# A helical minibinder against VapC from Methylocystis heyeri

The target is ribonuclease VapC from Methylocystis heyeri, a member of a family known for RNA-cleaving toxins of toxin–antitoxin systems. The site is mostly helical, with aromatic and aliphatic side chains bordered by charged residues and a short loop.

Target sequence: MLTPFVVDASFAASWFLPDEANPATTALGRQAAREPPLMPSLFLHEMRSLFVMAARRGRGSKDDMLQQLDVVEKLYGKHAGSGDGLAIARLAFKHNLTSYDATYLALALDHEAPLATLDKALAAAAKAEGVTVLGPLGAS

Starting binder sequence: SEARDIIEDFLEKSKDVDKEEFKRRVKAVFKYLKEKNLFEDEDEEYRLKLLVSIYKNAYIAAQ

The predicted pose of the binder on its target:
Amino acid sequence: MLTPFVVDASFAASWFLPDEANPATTALGRQAAREPPLMPSLFLHEMRSLFVMAARRGRGSKDDMLQQLDVVEKLYGKHAGSGDGLAIARLAFKHNLTSYDATYLALALDHEAPLATLDKALAAAAKAEGVTVLGPLGAS
Amino acid sequence: SEARDIIEDFLEKSKDVDKEEFKRRVKAVFKYLKEKNLFEDEDEEYRLKLLVSIYKNAYIAAQ
């Protein structure tokens, strides 16, 4: 009976990066370890950049970051999609979002799924569209 | 699954270990699970690695 949720890179980063650890995201991380959440292909590009830059900035070793990226690629590499570009752009204009954030919102709307994000602008836009926000930003 | 039960027990028993010992034990338990073919499917190995990563980030990394 679990409904899949859309996860963005900000929320997923709290699962992997020690300086972004957030107890309010742990339960959804355990759920993601049982059933894969939804994400667009953009998520993989963002996670790749996140881990490379974390290693370069000394937030962990190259080997540690590569091991964590391998997990992300193996679990989520085949579930990615790109979305409808015009629908994404319209949401970005409507809510004054980046096209990256609007991609996540569009996916949540398309699947009638809740959205897990730590990005305040994306969370506010999701609430305005009637999308349930999971995690610490959902309580407000 | 049997692999998930083993990982959950492993995590419960690892509360008091330092970061380097935790890393050694993780490598050993996954080697064991793979050698014994205890994963339900190909993805389960990686789902359990995610679970370990979440535990490490929540409880071990702060040491």

The 63-residue binder lays its third helix across the site, while its first and second helices reach the edges. All structures and binding effects here are computed, and however reasonable they look, none is a measurement. Each step mutates the binder and is compared with the baseline, the best design up to that point.

## The central pocket and its borders

Step 1 is L50Q. Binder L50, in the middle of helix 3, sits in a pocket formed by target F16, A32, A33 and L75. The mutation is predicted to be harmful. Glutamine hydrogen-bonds to target Y76 and the backbone of G29 but loses A32, and binder N57 loses its contact with target F16. The new bonds probably do not repay the cost of burying an amide among nonpolar groups.

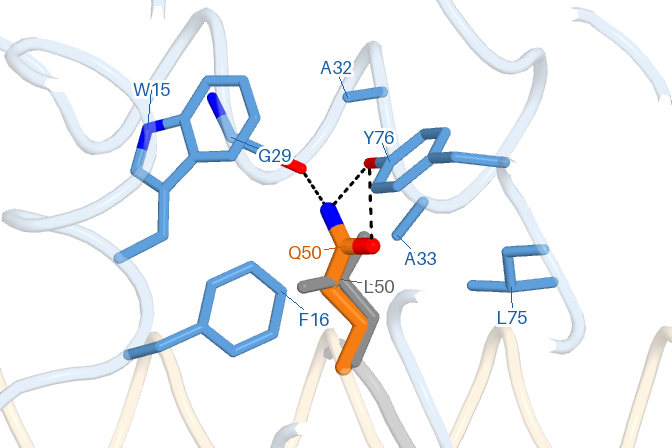
L50Q with target F16, G29, A32, A33, L75 and Y76, showing the old side chain in gray, the new one in orange and target residues in blue. In every panel, a dashed line is a polar contact in that particular model; only those that persist from model to model count as bonds in the text.

In step 2, R4E reverses a charge on helix 1, where the arginine lies against the like-charged target R34. This is predicted to be harmless, with no gain over the baseline. Glutamate forms a salt bridge with R34, while binder L50 loses touch with target A32. Water may screen charges at this edge enough that their sign matters little.

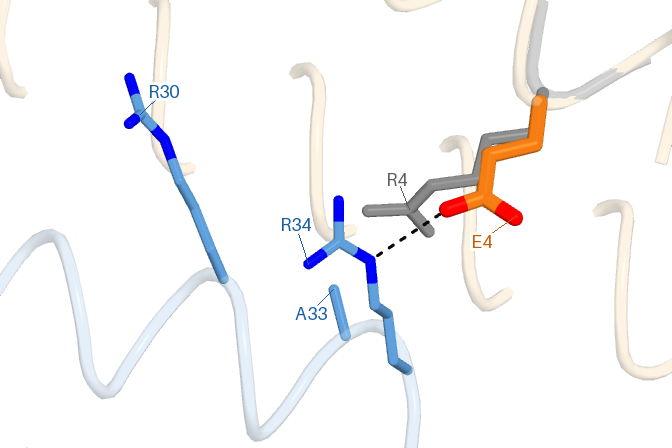
R4E beside target R30, A33 and R34.

Step 3, D43Q, replaces an aspartate early in helix 3 that only grazes target K74 and L75. The change is predicted to be helpful and enters the baseline. The longer, neutral glutamine hydrogen-bonds to the backbone of K74. That bond may contribute, as may the removal of a negative charge near a backbone carbonyl.

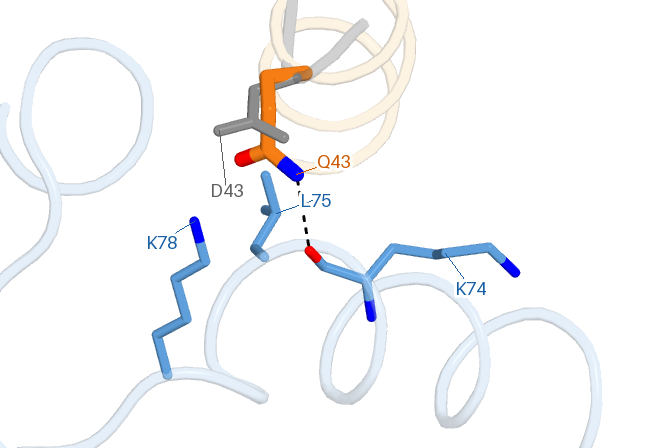
D43Q near target K74, L75 and K78.

Step 4 tries R4W on the binder arginine next to target R34. Tryptophan is predicted to be tolerated, and the baseline stays as it is. The ring rests on target A33 and R34. Elsewhere, binder L50 gains target V71 and binder R47 loses target R34, so the gains and losses may roughly cancel.

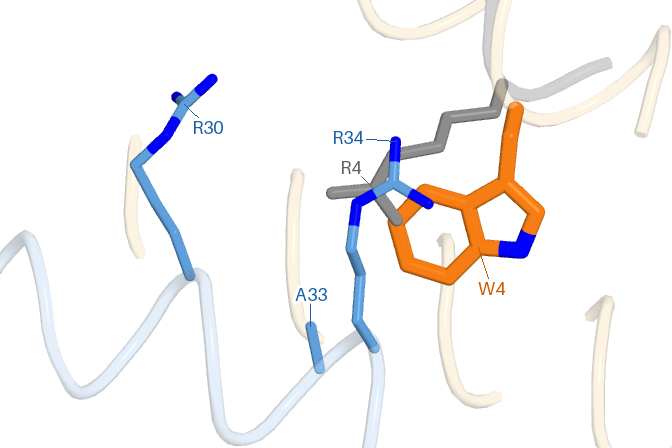
R4W with target R30, A33 and R34.

In step 5, I54V shortens a helix 3 residue that lies against target W15 and G29. The prediction is that this is advantageous, and V54 is carried forward. Valine keeps both neighbors and adds target T26. Binder N57 trades target F16 for A21, while binder I60 and A61 reach target P18 and P23. The smaller side chain plausibly lets the end of the helix settle closer to the target's loop.

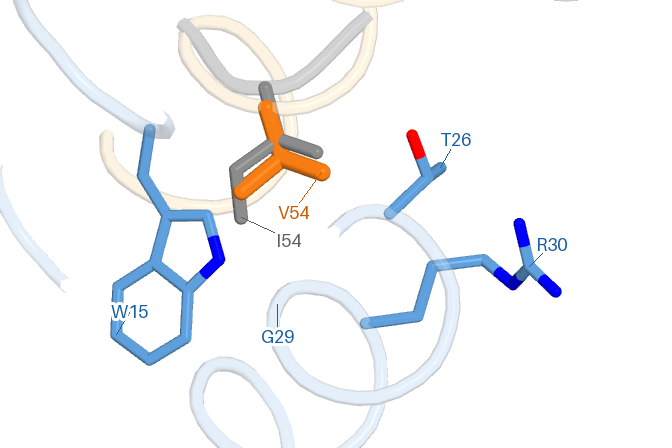
I54V among target W15, T26, G29 and R30.

Step 6 is L50F, which enlarges the leucine held by target F16, A32, A33 and L75. The larger residue is predicted to be damaging. Phenylalanine keeps those neighbors and adds target W15, which binder N57 also now touches, and binder S53 hydrogen-bonds to target Q68. These added contacts do not explain the result, although the rigid ring may fit the pocket less comfortably than leucine.

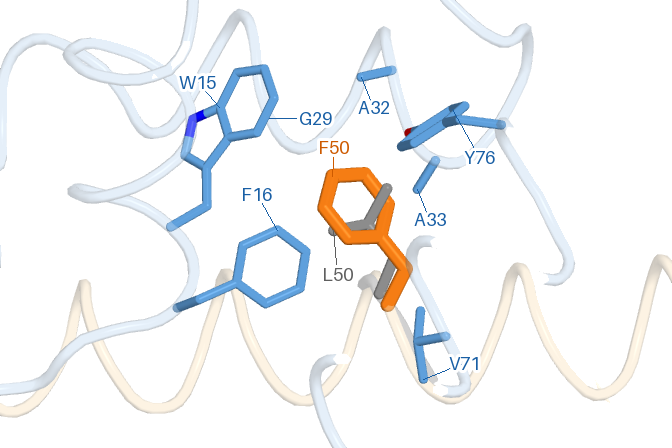
L50F with target W15, F16, A32 and A33.

## The faces around target K74 and R30

Step 7 combines Y46Q+K49I on helix 3. Binder Y46 hydrogen-bonds to target D70 and lies across D70, V71, K74 and L75, while binder K49 touches V71. Together the mutations are predicted to be very harmful. Q46 retains only K74 and L75, and I49 stays on V71. Binder E42 gains a salt bridge with target K74 and binder N57 a hydrogen bond to the target W15 backbone, but the bridge from binder K23 to target D64 disappears. Losing the ring is a plausible cause, though the two mutations cannot be separated here.

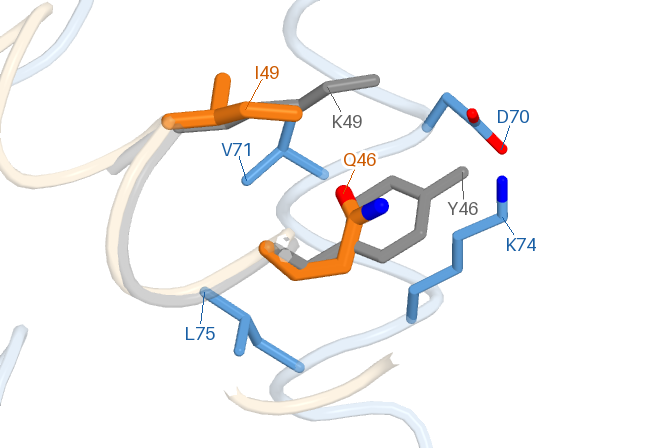
Y46Q+K49I facing target D70, V71, K74 and L75.

Step 8 changes the same tyrosine alone, with Y46L, at its place on target D70, V71, K74 and L75. Leucine is predicted to be harmful. It keeps V71, K74 and L75 but neither touches nor bonds to D70. Nonpolar character alone seems insufficient, and the breadth and reach of the aromatic side chain probably matter.

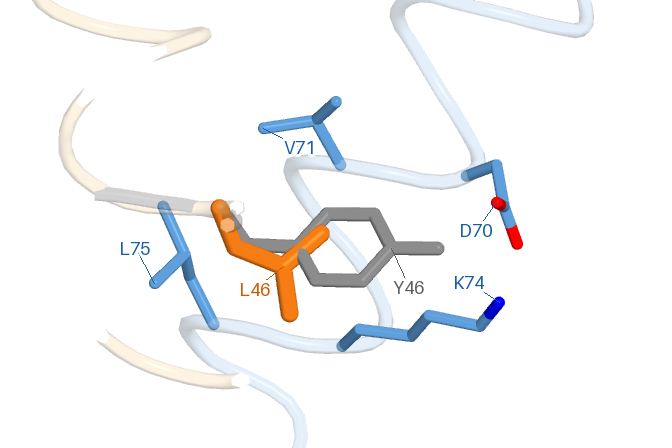
Y46L against target D70, V71, K74 and L75.

In step 9, Y55H alters a helix 3 tyrosine that leans on target R30. It is predicted to be harmless and is not adopted. Histidine has no lasting target contact. Binder E8 now forms a salt bridge with R30, though binder R4 also comes near that like charge. The bridge may make up for the lost packing.

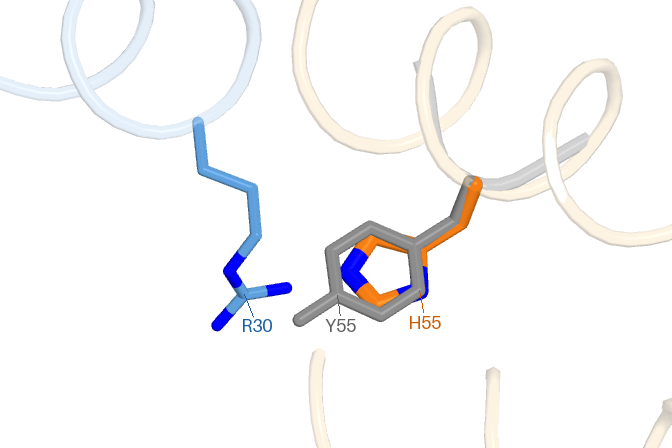
Y55H near target R30.

Step 10, Q43L, replaces the glutamine bonded to the backbone of target K74. The swap is predicted to be tolerated, leaving Q43 in the baseline. Leucine merely brushes target K74 and L75. Since the hydrogen bond can go at no evident cost, the gain in step 3 may owe more to removing aspartate than to making that bond.

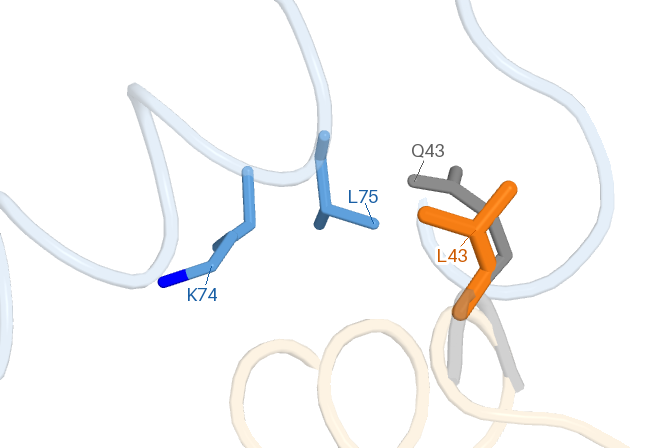
Q43L beside target K74 and L75.

Step 11 pairs K23Y+L50F. Binder K23, on helix 2, forms a salt bridge with target D64, and L50 occupies the pocket of target F16, A32, A33 and L75. The pair is predicted to be severely damaging. Y23 finds no stable partner, while F50 adds target W15 and V71 to its neighbors. L50F alone carries a smaller predicted penalty on the same baseline, which suggests that losing the lysine and its bridge adds to the cost.

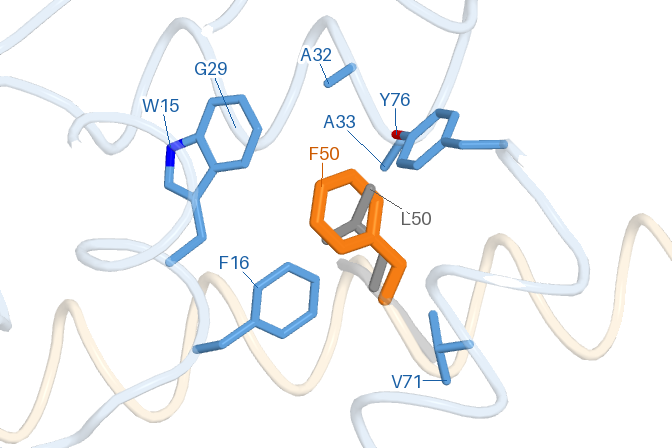
The L50F mutation of this pair, with target W15, F16, A32, A33 and V71.

Step 12 is R47D, at a helix 3 arginine resting on target A33 and R34. This charge reversal is predicted to be harmless and is not kept. Aspartate touches only A33, and binder Q43 loses its bond to the target K74 backbone. As at binder position 4, a negative charge near R34 brings no net predicted benefit, perhaps because this border is exposed to water.

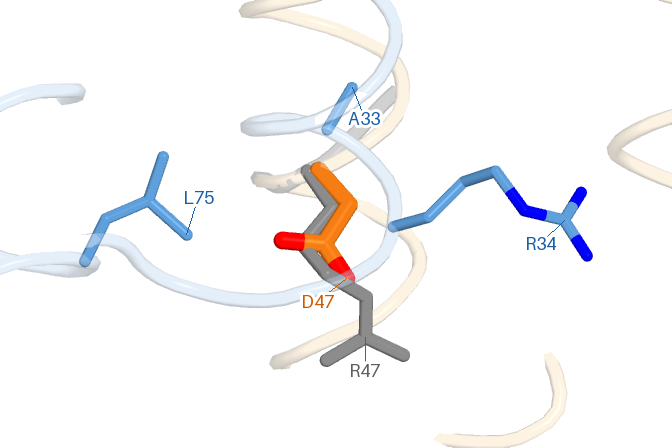
R47D with target A33, R34 and L75.

In step 13, K49R exchanges the lysine lying on target V71 for another long, basic residue. Arginine is predicted to be tolerated, and the baseline is unchanged. It touches V71 as lysine does, probably because both offer a similar aliphatic stem.

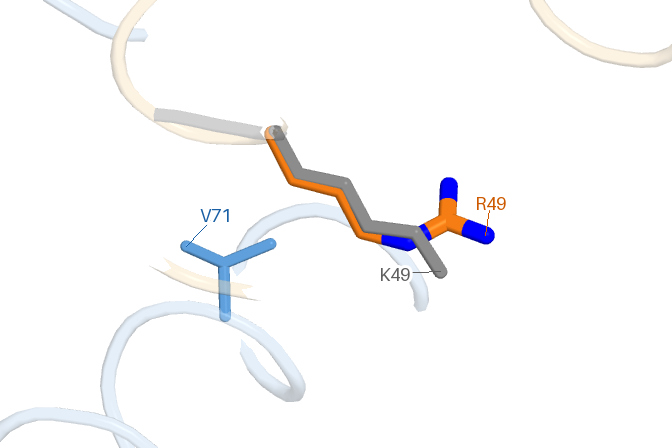
K49R next to target V71.

## The arginine edge and the length of helix 3

Step 14 introduces R4W+Y55I. Binder R4 sits against target R34, and binder Y55 against target R30. The combination is predicted to be advantageous, and both mutations join the baseline. W4 covers target A33 and R34, I55 stays on R30, and binder E8 gains a salt bridge with R30, while binder L51 loses target A33. A compact isoleucine may leave room for that bridge without giving up its own packing. R4W alone makes no predicted difference on an earlier baseline, but Y55I is never tested alone, so the credit belongs to the pair.

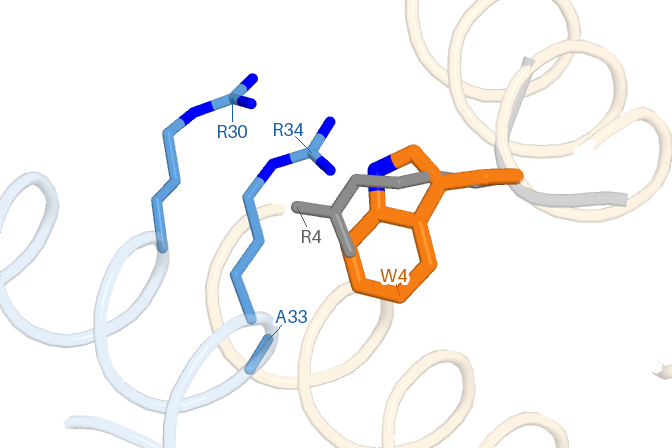
The R4W mutation of this pair, with target R30, A33 and R34.

Step 15 is E8Q+I55F. Binder E8, on helix 1, forms salt bridges with target R30 and R34, and I55 touches R30. These mutations are predicted to be highly damaging. Q8 only grazes R34, and F55 makes no consistent contact. Binder L51 gains target A33 and binder N57 gains target W15 and F16, but binder I60 and A61 come away from target P18, A21 and P23. Either the lost bridges or the loosened helix end could be responsible.

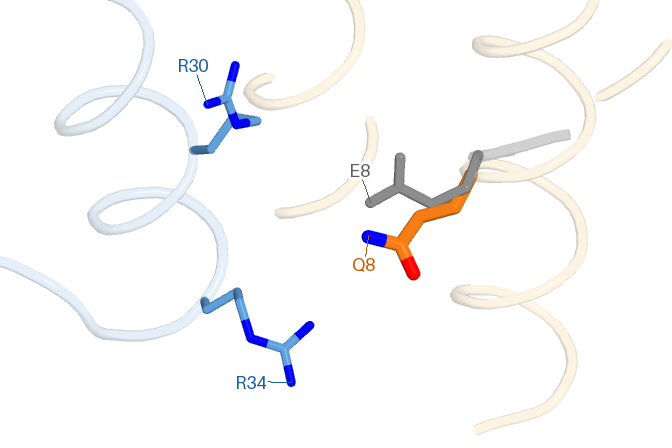
The E8Q mutation of this pair, facing target R30 and R34.

Step 16 makes I55F alone, replacing the isoleucine on target R30. By itself it is also predicted to be very harmful, so the cost of E8Q remains unknown. F55 again lacks a steady partner, and binder I60 and A61 again lose target P18, A21 and P23, despite gains that include a bond from binder S53 to target Q68. A shift of the helix is a likelier cause than the missing R30 contact, which H55 also lacks. Bulk alone is no explanation, since earlier baselines carry tyrosine here.

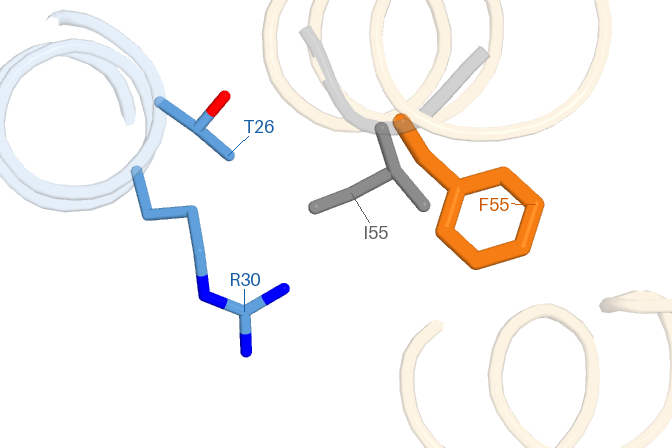
I55F near target T26 and R30.

In step 17, E42D shortens a glutamate at the start of helix 3 that scarcely reaches target K74. The mutation is predicted to be harmless and is not carried forward. D42 has no persistent target contact. Binder E8 loses its bridge to target R34, and binder Y46 loses both its bond and its packing with target D70. Those interactions therefore seem dispensable, and the value of Y46 may lie mainly in how its ring covers target V71, K74 and L75.

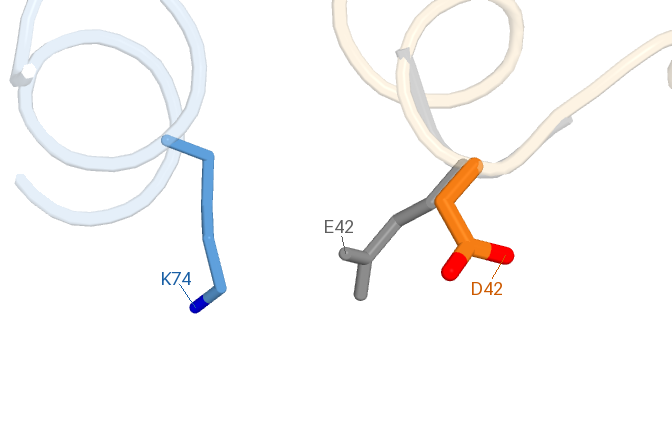
E42D beside target K74.

Step 18, L50N, puts a short amide in place of the leucine among target F16, A32, A33 and L75. The result is predicted to be strongly damaging. Asparagine hydrogen-bonds to target Y76 and touches F16, V71 and L75, but leaves both alanines. Nearby backbone bonds rearrange, binder V54 loses target T26, and binder N57 loses target A21. The residue is probably both too polar and too short for the pocket.

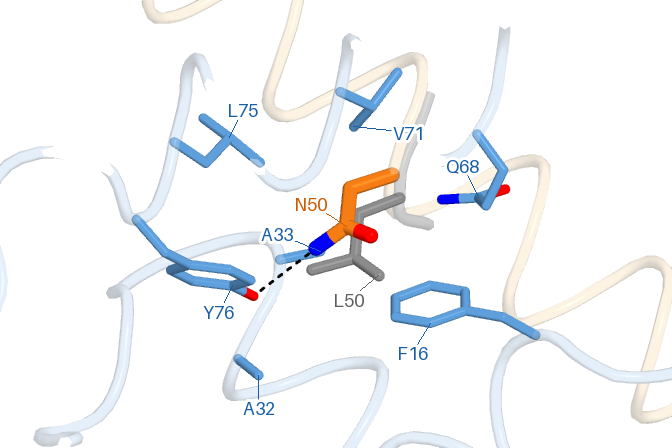
L50N with target F16, A32, A33, V71, L75 and Y76.

## What the predictions favor

The best design is the baseline from step 14, carrying R4W+D43Q+I54V+Y55I. It is predicted to bind far better than the starting design, and its interface is modelled with confidence.

Final binder sequence: SEAWDIIEDFLEKSKDVDKEEFKRRVKAVFKYLKEKNLFEDEQEEYRLKLLVSVIKNAYIAAQ

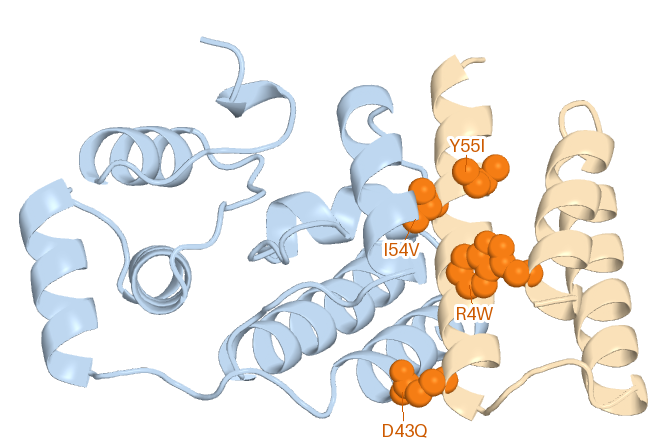
The final complex, with the target in pale blue, the binder in pale orange and the side chains that differ from the start as orange spheres.

The predictions favor a helix anchored by leucine at binder position 50, in the pocket of target F16, A32, A33 and L75, and by tyrosine at 46, spread over target V71, K74 and L75. Valine is preferred to isoleucine at 54, facing target W15, T26 and G29. Beyond it, binder N57 bonds to the backbone of target S14 and L17, and binder I60 and A61 rest on target P18, A21 and P23, although these binder positions are never varied.

At the edges, the predictions favor tryptophan at binder position 4 together with isoleucine at 55, with binder E8 facing target R30 and R34. They also favor a neutral residue at 43 and, less directly, keeping binder K23 opposite target D64. Binder positions 42, 47 and 49 accept the substitutions tried singly. The changes to avoid are amides or phenylalanine at 50, leucine in place of the ring at 46, and phenylalanine at 55.